Researcher: The target is MoaD, a bacterial protein of molybdenum cofactor biosynthesis, and the binder is a nanobody.

Target sequence: MSVIVRIPTALRKITADQDRVPADGASLSQCIASLETSYPGLKERLCDEAGEIRRFVNVYVNGEDVRFLQGLATPLNDGDEVSIVPAVAGGRTAWP

Starting nanobody: QVQLQESGGGLVQPGGSLRLSCAASGRTSSSDVTSWFRQAPGKEREFVAVALLSVDLIFYADSVQGRFTVSRDDAKNTVYLQMNSLKPEDTAVYYCAIDPDSSPSLEFPYWGQGTQVTVSS

Where does the nanobody sit?

Modeller: All structures and binding effects here are predictions; nothing is measured. Numbering runs sequentially along each chain, without an antibody scheme. The site centers on the target's R54, R55 and F56. The binder's CDR2 reaches from there to the target's A10, L11, R45 and P86, CDR3 meets R55, and the framework touches V88 and W95. Substitutions always refer to the binder.

Researcher: What does L52Y + S105G do, across CDR2 and CDR3?

Modeller: Predicted binding is much weaker. In the parent sequence, L52 lies against the target's R54 and F56, while S105 grazes R55. Glycine may loosen CDR3, but the design has no reliable pose, so neither substitution can be singled out.

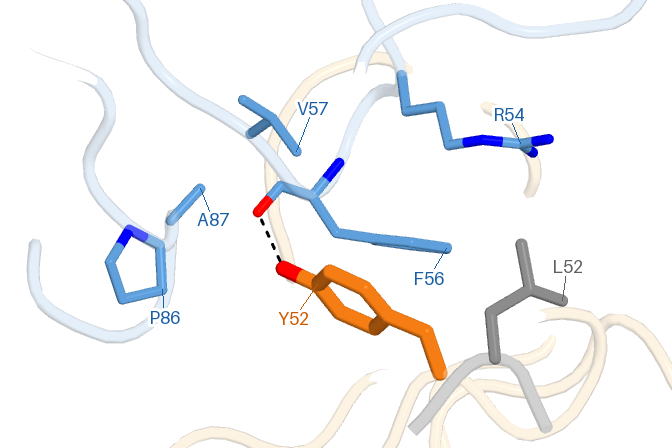
L52Y near the target's R54 and F56, with the old side chain gray, the new one orange and target residues blue. Each close-up shows one of several predicted models, with close polar atoms joined by dashes; the text counts only contacts that most of the models share.

Researcher: And L52Y + L57F, both in CDR2?

Modeller: The calculation strongly disfavors it. L57 originally fits against the target's L11, R45 and F56. Enlarging both leucines could crowd this surface, though the pose is too uncertain to tell.

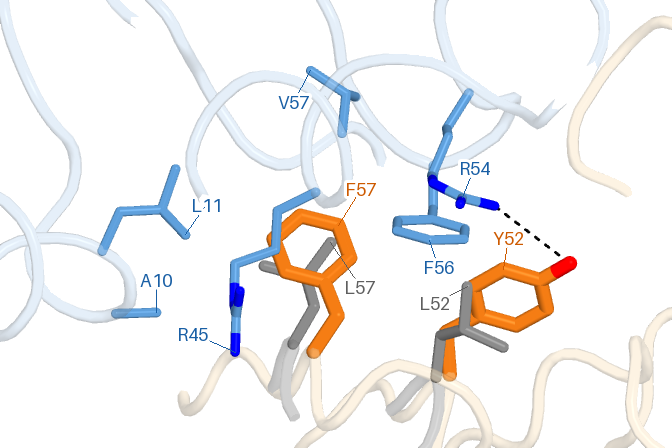
L52Y + L57F with the target's L11, R45, R54 and F56.

Researcher: What about V50T + L52V + D56P?

Modeller: That is a predicted loss, with no dependable pose. V50 and L52 both cover the target's F56, and D56 skims its R45. A more polar threonine and shorter valine may cover the ring less well, while proline restricts the loop.

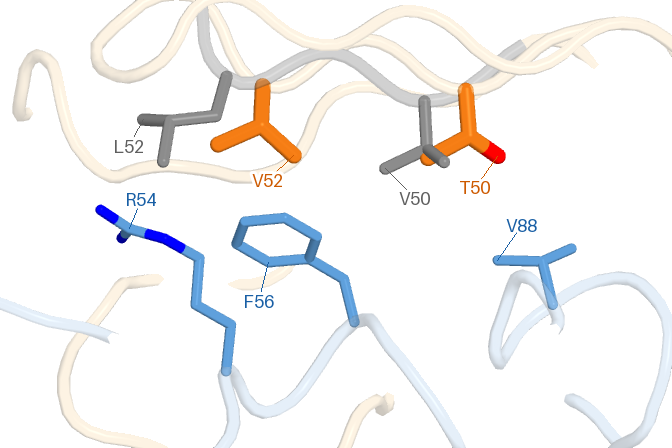
V50T and L52V beside the target's R54, F56 and V88.

Researcher: How does L52Y + L106R fare?

Modeller: It is more likely to bind, by the model, and becomes the parent sequence. Y52 keeps leucine's packing and adds hydrogen bonds to the backbone of the target's R55 and F56. R106 likewise keeps packing on R55 and F56, and hydrogen-bonds to N58 and the R55 backbone, despite the like charge of the target's R67 nearby. Both seem to add polar anchoring without sacrificing coverage. Given the earlier L52Y designs, tyrosine's value apparently depends on its companions.

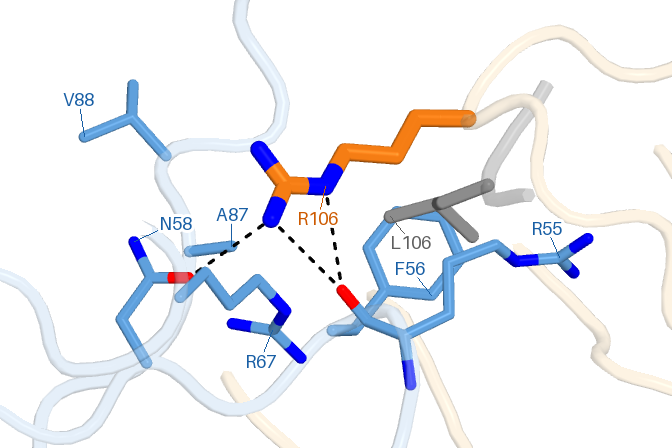
L106R among the target's R55, F56, N58 and R67.

Researcher: From that parent sequence, what about Y52L + D99A?

Modeller: The predicted effect is negative. Leucine still packs on the target's R54 and F56 but cannot make tyrosine's hydrogen bonds. Alanine gives up D99's salt bridge to the target's R55, and the pose shifts. Either loss could contribute.

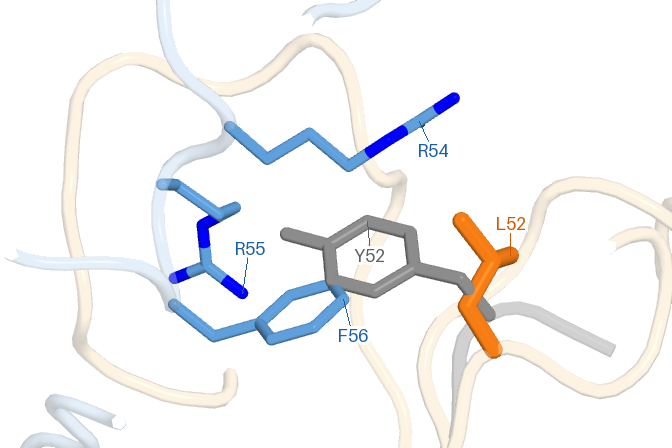
Y52L beside the target's R54, R55 and F56.

Researcher: What happens with Y52K + F59Y?

Modeller: The model makes it far less likely to bind and finds no convincing pose. Lysine removes the ring lying on the target's R54 and F56 and brings positive charge near arginines. F59 rests on the target's nonpolar A10, V57 and P86, where a hydroxyl may be unwelcome.

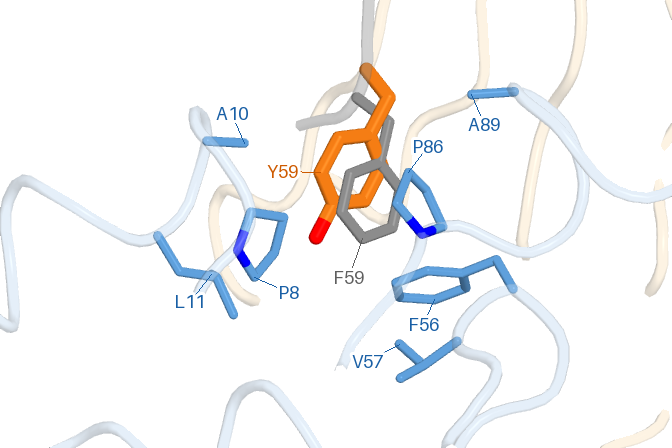
F59Y with the target's A10, V57 and P86.

Researcher: And V55N + R106I?

Modeller: A large predicted loss follows. The binder's V55 sits against the target's E44 and R45, and asparagine may pack less well there. Isoleucine cannot supply R106's hydrogen bonds. With the pose unresolved, these remain possible explanations.

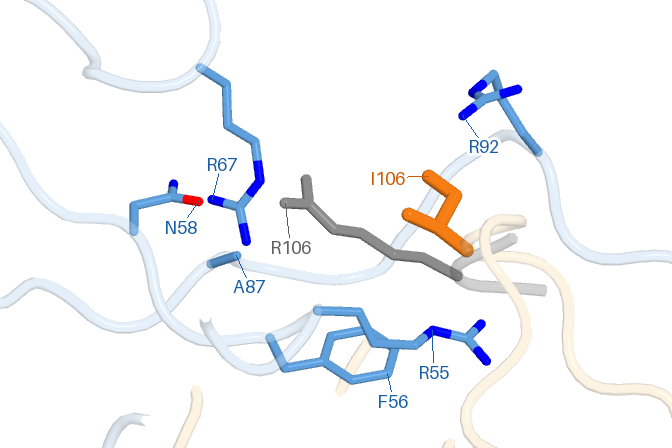
R106I near the target's R55, F56, N58 and R67.

Researcher: What about the CDR2 neighbors, L57E + I58M?

Modeller: They are heavily disfavored by the calculation, and no clear pose emerges. L57 contacts the target's L11 and R45, whereas I58 only brushes A10. Glutamate might seem suited to arginine, but burying a charge beside L11 could be costly.

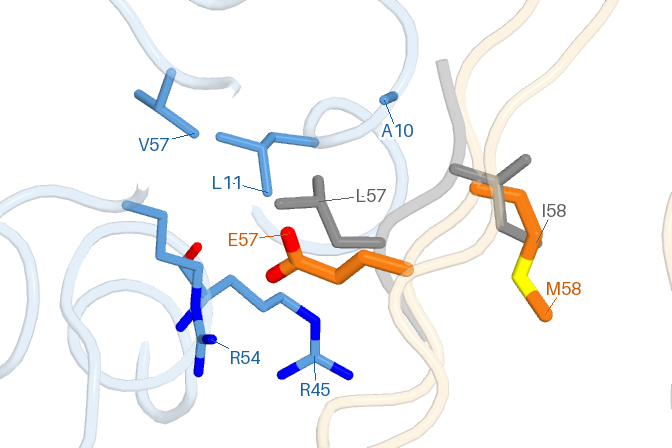
L57E + I58M laid onto the parent sequence's pose, near the target's A10, L11 and R45.

Researcher: How about Y52R + D56Y + F59Y?

Modeller: Predicted binding is far weaker, without a trustworthy pose. The design again puts positive charge near the target's R54 and a hydroxyl at binder position 59. It also removes the salt bridge between the binder's D56 and the target's K13. Their separate costs are unknown.

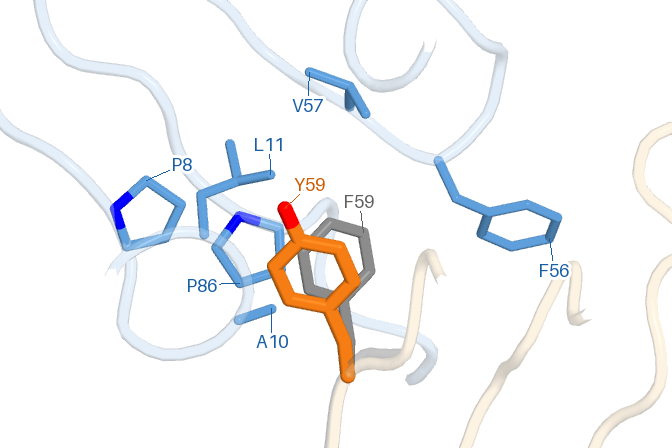
F59Y laid onto the parent sequence's pose, near the target's A10, V57 and P86.

Researcher: What does L57I + P104W give?

Modeller: The predicted effect is strongly negative. Isoleucine branches closer to the backbone, perhaps spoiling the fit to the target's L11 and R45. P104 hardly contacts the target's R55, but may shape CDR3 in a way tryptophan cannot. The model settles on no pose.

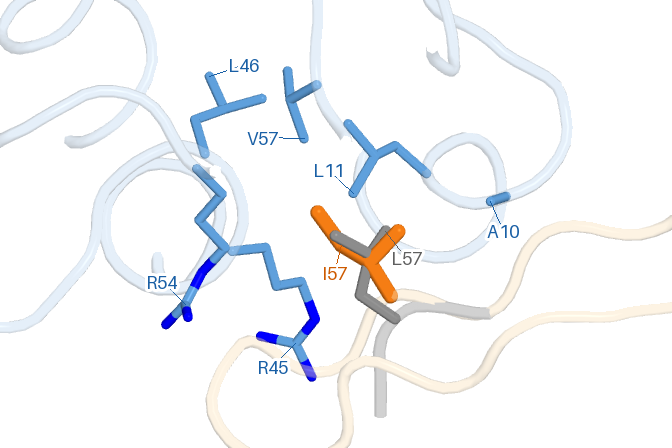
L57I laid onto the parent sequence's pose, beside the target's L11 and R45.

Researcher: And V55P + P104A?

Modeller: This design is much less likely to bind, by the model, and its placement is uncertain. V55 makes a backbone hydrogen bond to the target's R45. Proline has no amide hydrogen and could distort that stretch, while alanine may relax CDR3.

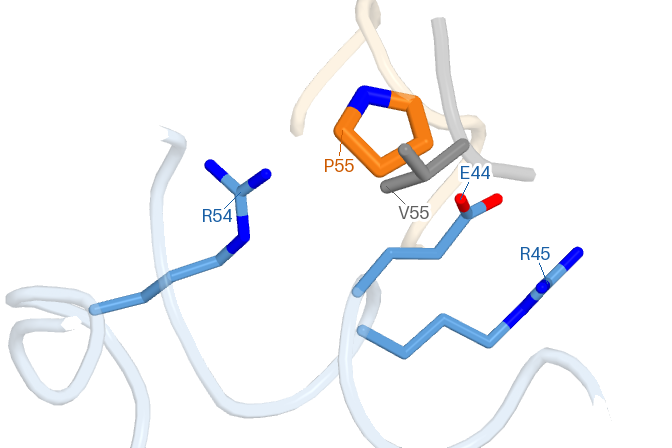
V55P with the target's E44, R45 and R54.

Researcher: What about R106K + E107Q in CDR3?

Modeller: Predicted binding is essentially unchanged, and the parent sequence stays. Lysine loses arginine's hydrogen bonds and packing, only skimming the target's R55. Q107 also skims R55, where E107 has no stable contact. The contacts don't explain the tie, which cautions against calling R106 essential.

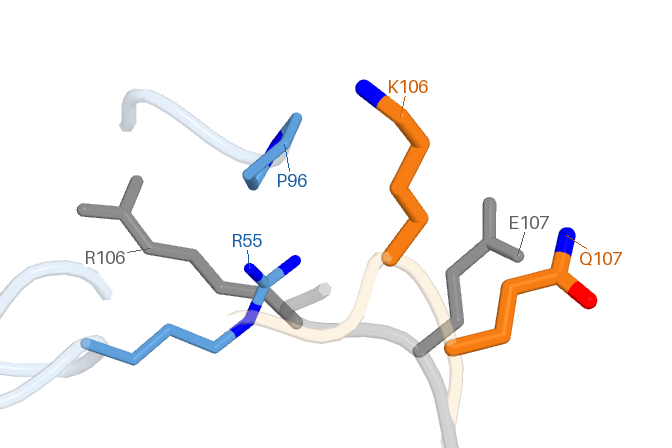
R106K + E107Q near the target's R55 and P96, with the old binder laid onto the new pose.

Researcher: How does D99S + D101E fare, in the same loop?

Modeller: It brings a large predicted gain and becomes the parent sequence. Serine replaces the salt bridge to the target's R55 with a hydrogen bond, and E101 lightly touches R55, which D101 does not steadily reach. The binder's P100 gains a backbone hydrogen bond to R55, while V50 packs on the target's V88 and R106 on A87. A small, polar serine may let the loop settle closer, though E101 could share the credit.

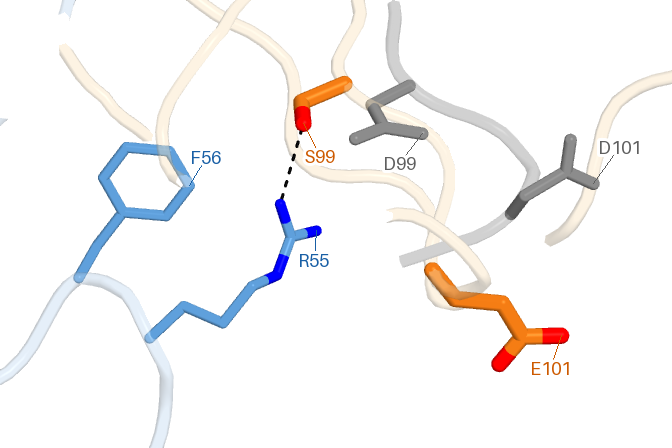
D99S + D101E beside the target's R55 and F56.

Researcher: What happens with V33Y + Y52E + E101W, one in each CDR?

Modeller: The calculation disfavors it by a wide margin. Y33 extends valine's contact with the target's F56 to R55, W101 makes a backbone hydrogen bond to R55, and E52 forms a salt bridge with R54. However, Y52's packing and hydrogen bonds vanish, and the binder's L57 leaves the target's L11 and R45. The new contacts apparently cannot compensate.

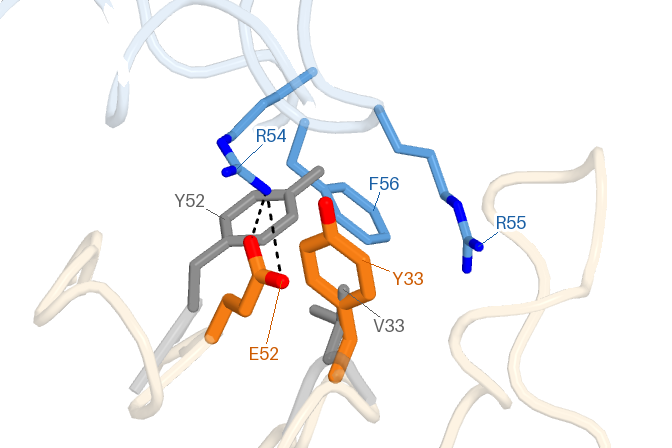
V33Y and Y52E with the target's R54, R55 and F56.

Researcher: And S31N + V50W + L57F?

Modeller: Predicted binding is stronger, and this is the new parent sequence. In CDR1, N31 hydrogen-bonds to the target's E49 and R54, where serine has no lasting contact. W50 keeps contact with the target's F56, trades V88 for P86 and hydrogen-bonds to the A87 backbone. F57 adds the target's A10 and V57 to L11 and R45, while the binder's F59 moves from A10 and V57 toward V88. The larger rings plausibly fill this mostly nonpolar surface better. No substitution is isolated, and L57F's earlier appearance in a loss suggests context matters.

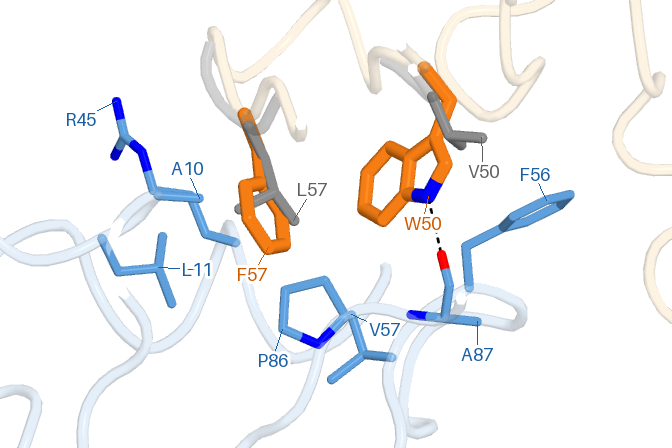
V50W and L57F among the target's A10, L11, F56, V57, P86 and A87.

Researcher: What does R106L + F108E do?

Modeller: It gives a steep predicted loss. Leucine packs on the target's R55 and F56 but lacks arginine's hydrogen bonds. Glutamate abandons F108's contacts with the target's F56 and A89, a patch probably ill-suited to charge. The pose shifts, and Y52 loses its hydrogen bonds to the target backbone.

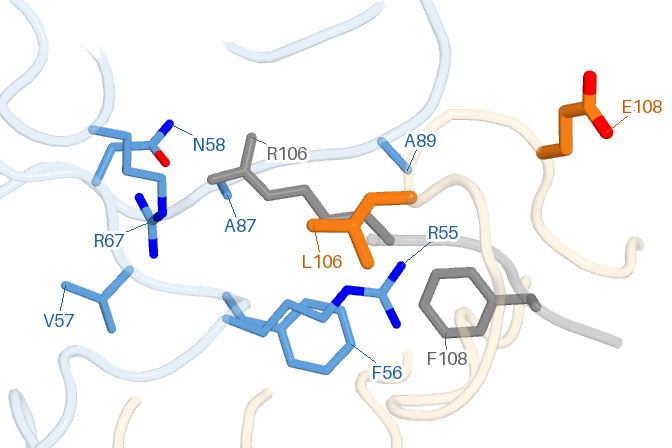
R106L + F108E near the target's R55, F56, N58 and A89.

Researcher: What about F59L + P100G + S105A?

Modeller: The predicted effect is sharply negative. F59 lies firmly on the target's P86, A87 and V88, whereas leucine makes only glancing contacts. G100 keeps the backbone hydrogen bond to the target's R55, but A105 merely packs there, losing S105's. Y52 also loses its bonds to the target backbone. Thinner packing and a looser CDR3 may both contribute.

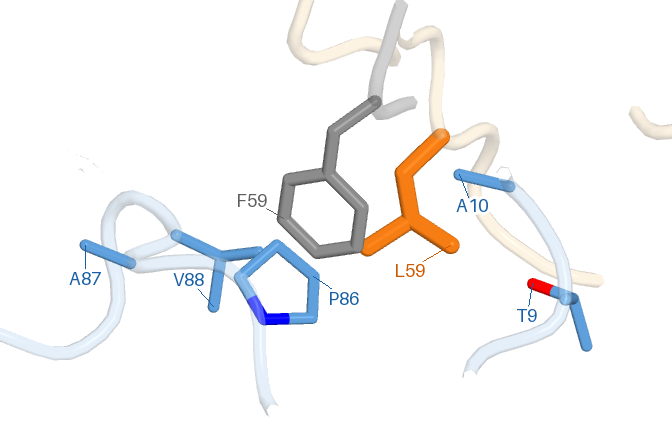
F59L beside the target's A10, P86, A87 and V88.

Researcher: Which design is best overall?

Modeller: The one carrying S31N + V50W + L52Y + L57F + D99S + D101E + L106R. Its predicted binding is much stronger than the starting nanobody's, and its interface is modelled with confidence.

Final sequence: QVQLQESGGGLVQPGGSLRLSCAASGRTSSNDVTSWFRQAPGKEREFVAWAYLSVDFIFYADSVQGRFTVSRDDAKNTVYLQMNSLKPEDTAVYYCAISPESSPSREFPYWGQGTQVTVSS

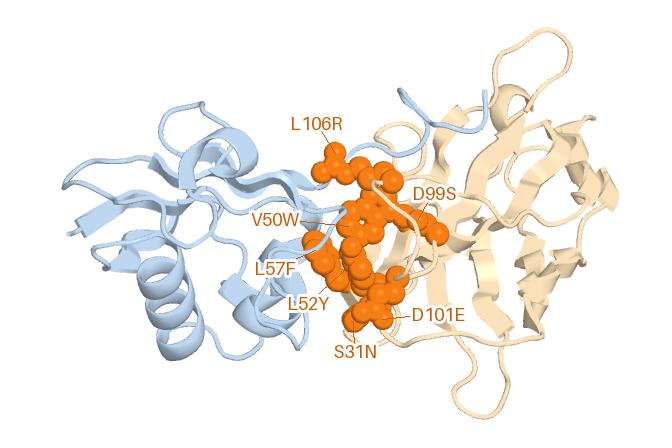
The whole final complex, with the target pale blue, the binder pale orange and side chains differing from the start as orange spheres.

Researcher: What does this target want from a binder?

Modeller: The predictions favor nonpolar and aromatic coverage of the target's F56, from the binder's V33, W50, Y52 and F108, combined with hydrogen bonds to the surrounding backbone. Tyrosine at binder position 52 supplies both. Phenylalanines at 57 and 59 cover the target's A10, L11 and P86 to V88, while the binder's V55 meets E44 and R45 and its N31 bonds to E49 and R54.

Around the target's R55, the calculations favor a small polar side chain at binder position 99, backbone hydrogen bonds from CDR3, and a long basic residue at 106. A salt bridge alone is no guarantee of a predicted gain.

They argue against charge at binder positions 52, 57 and 108, replacing F59 or P104, and adding proline in CDR2 or glycine in CDR3. Since every substitution comes with others, these preferences are inferred from combinations.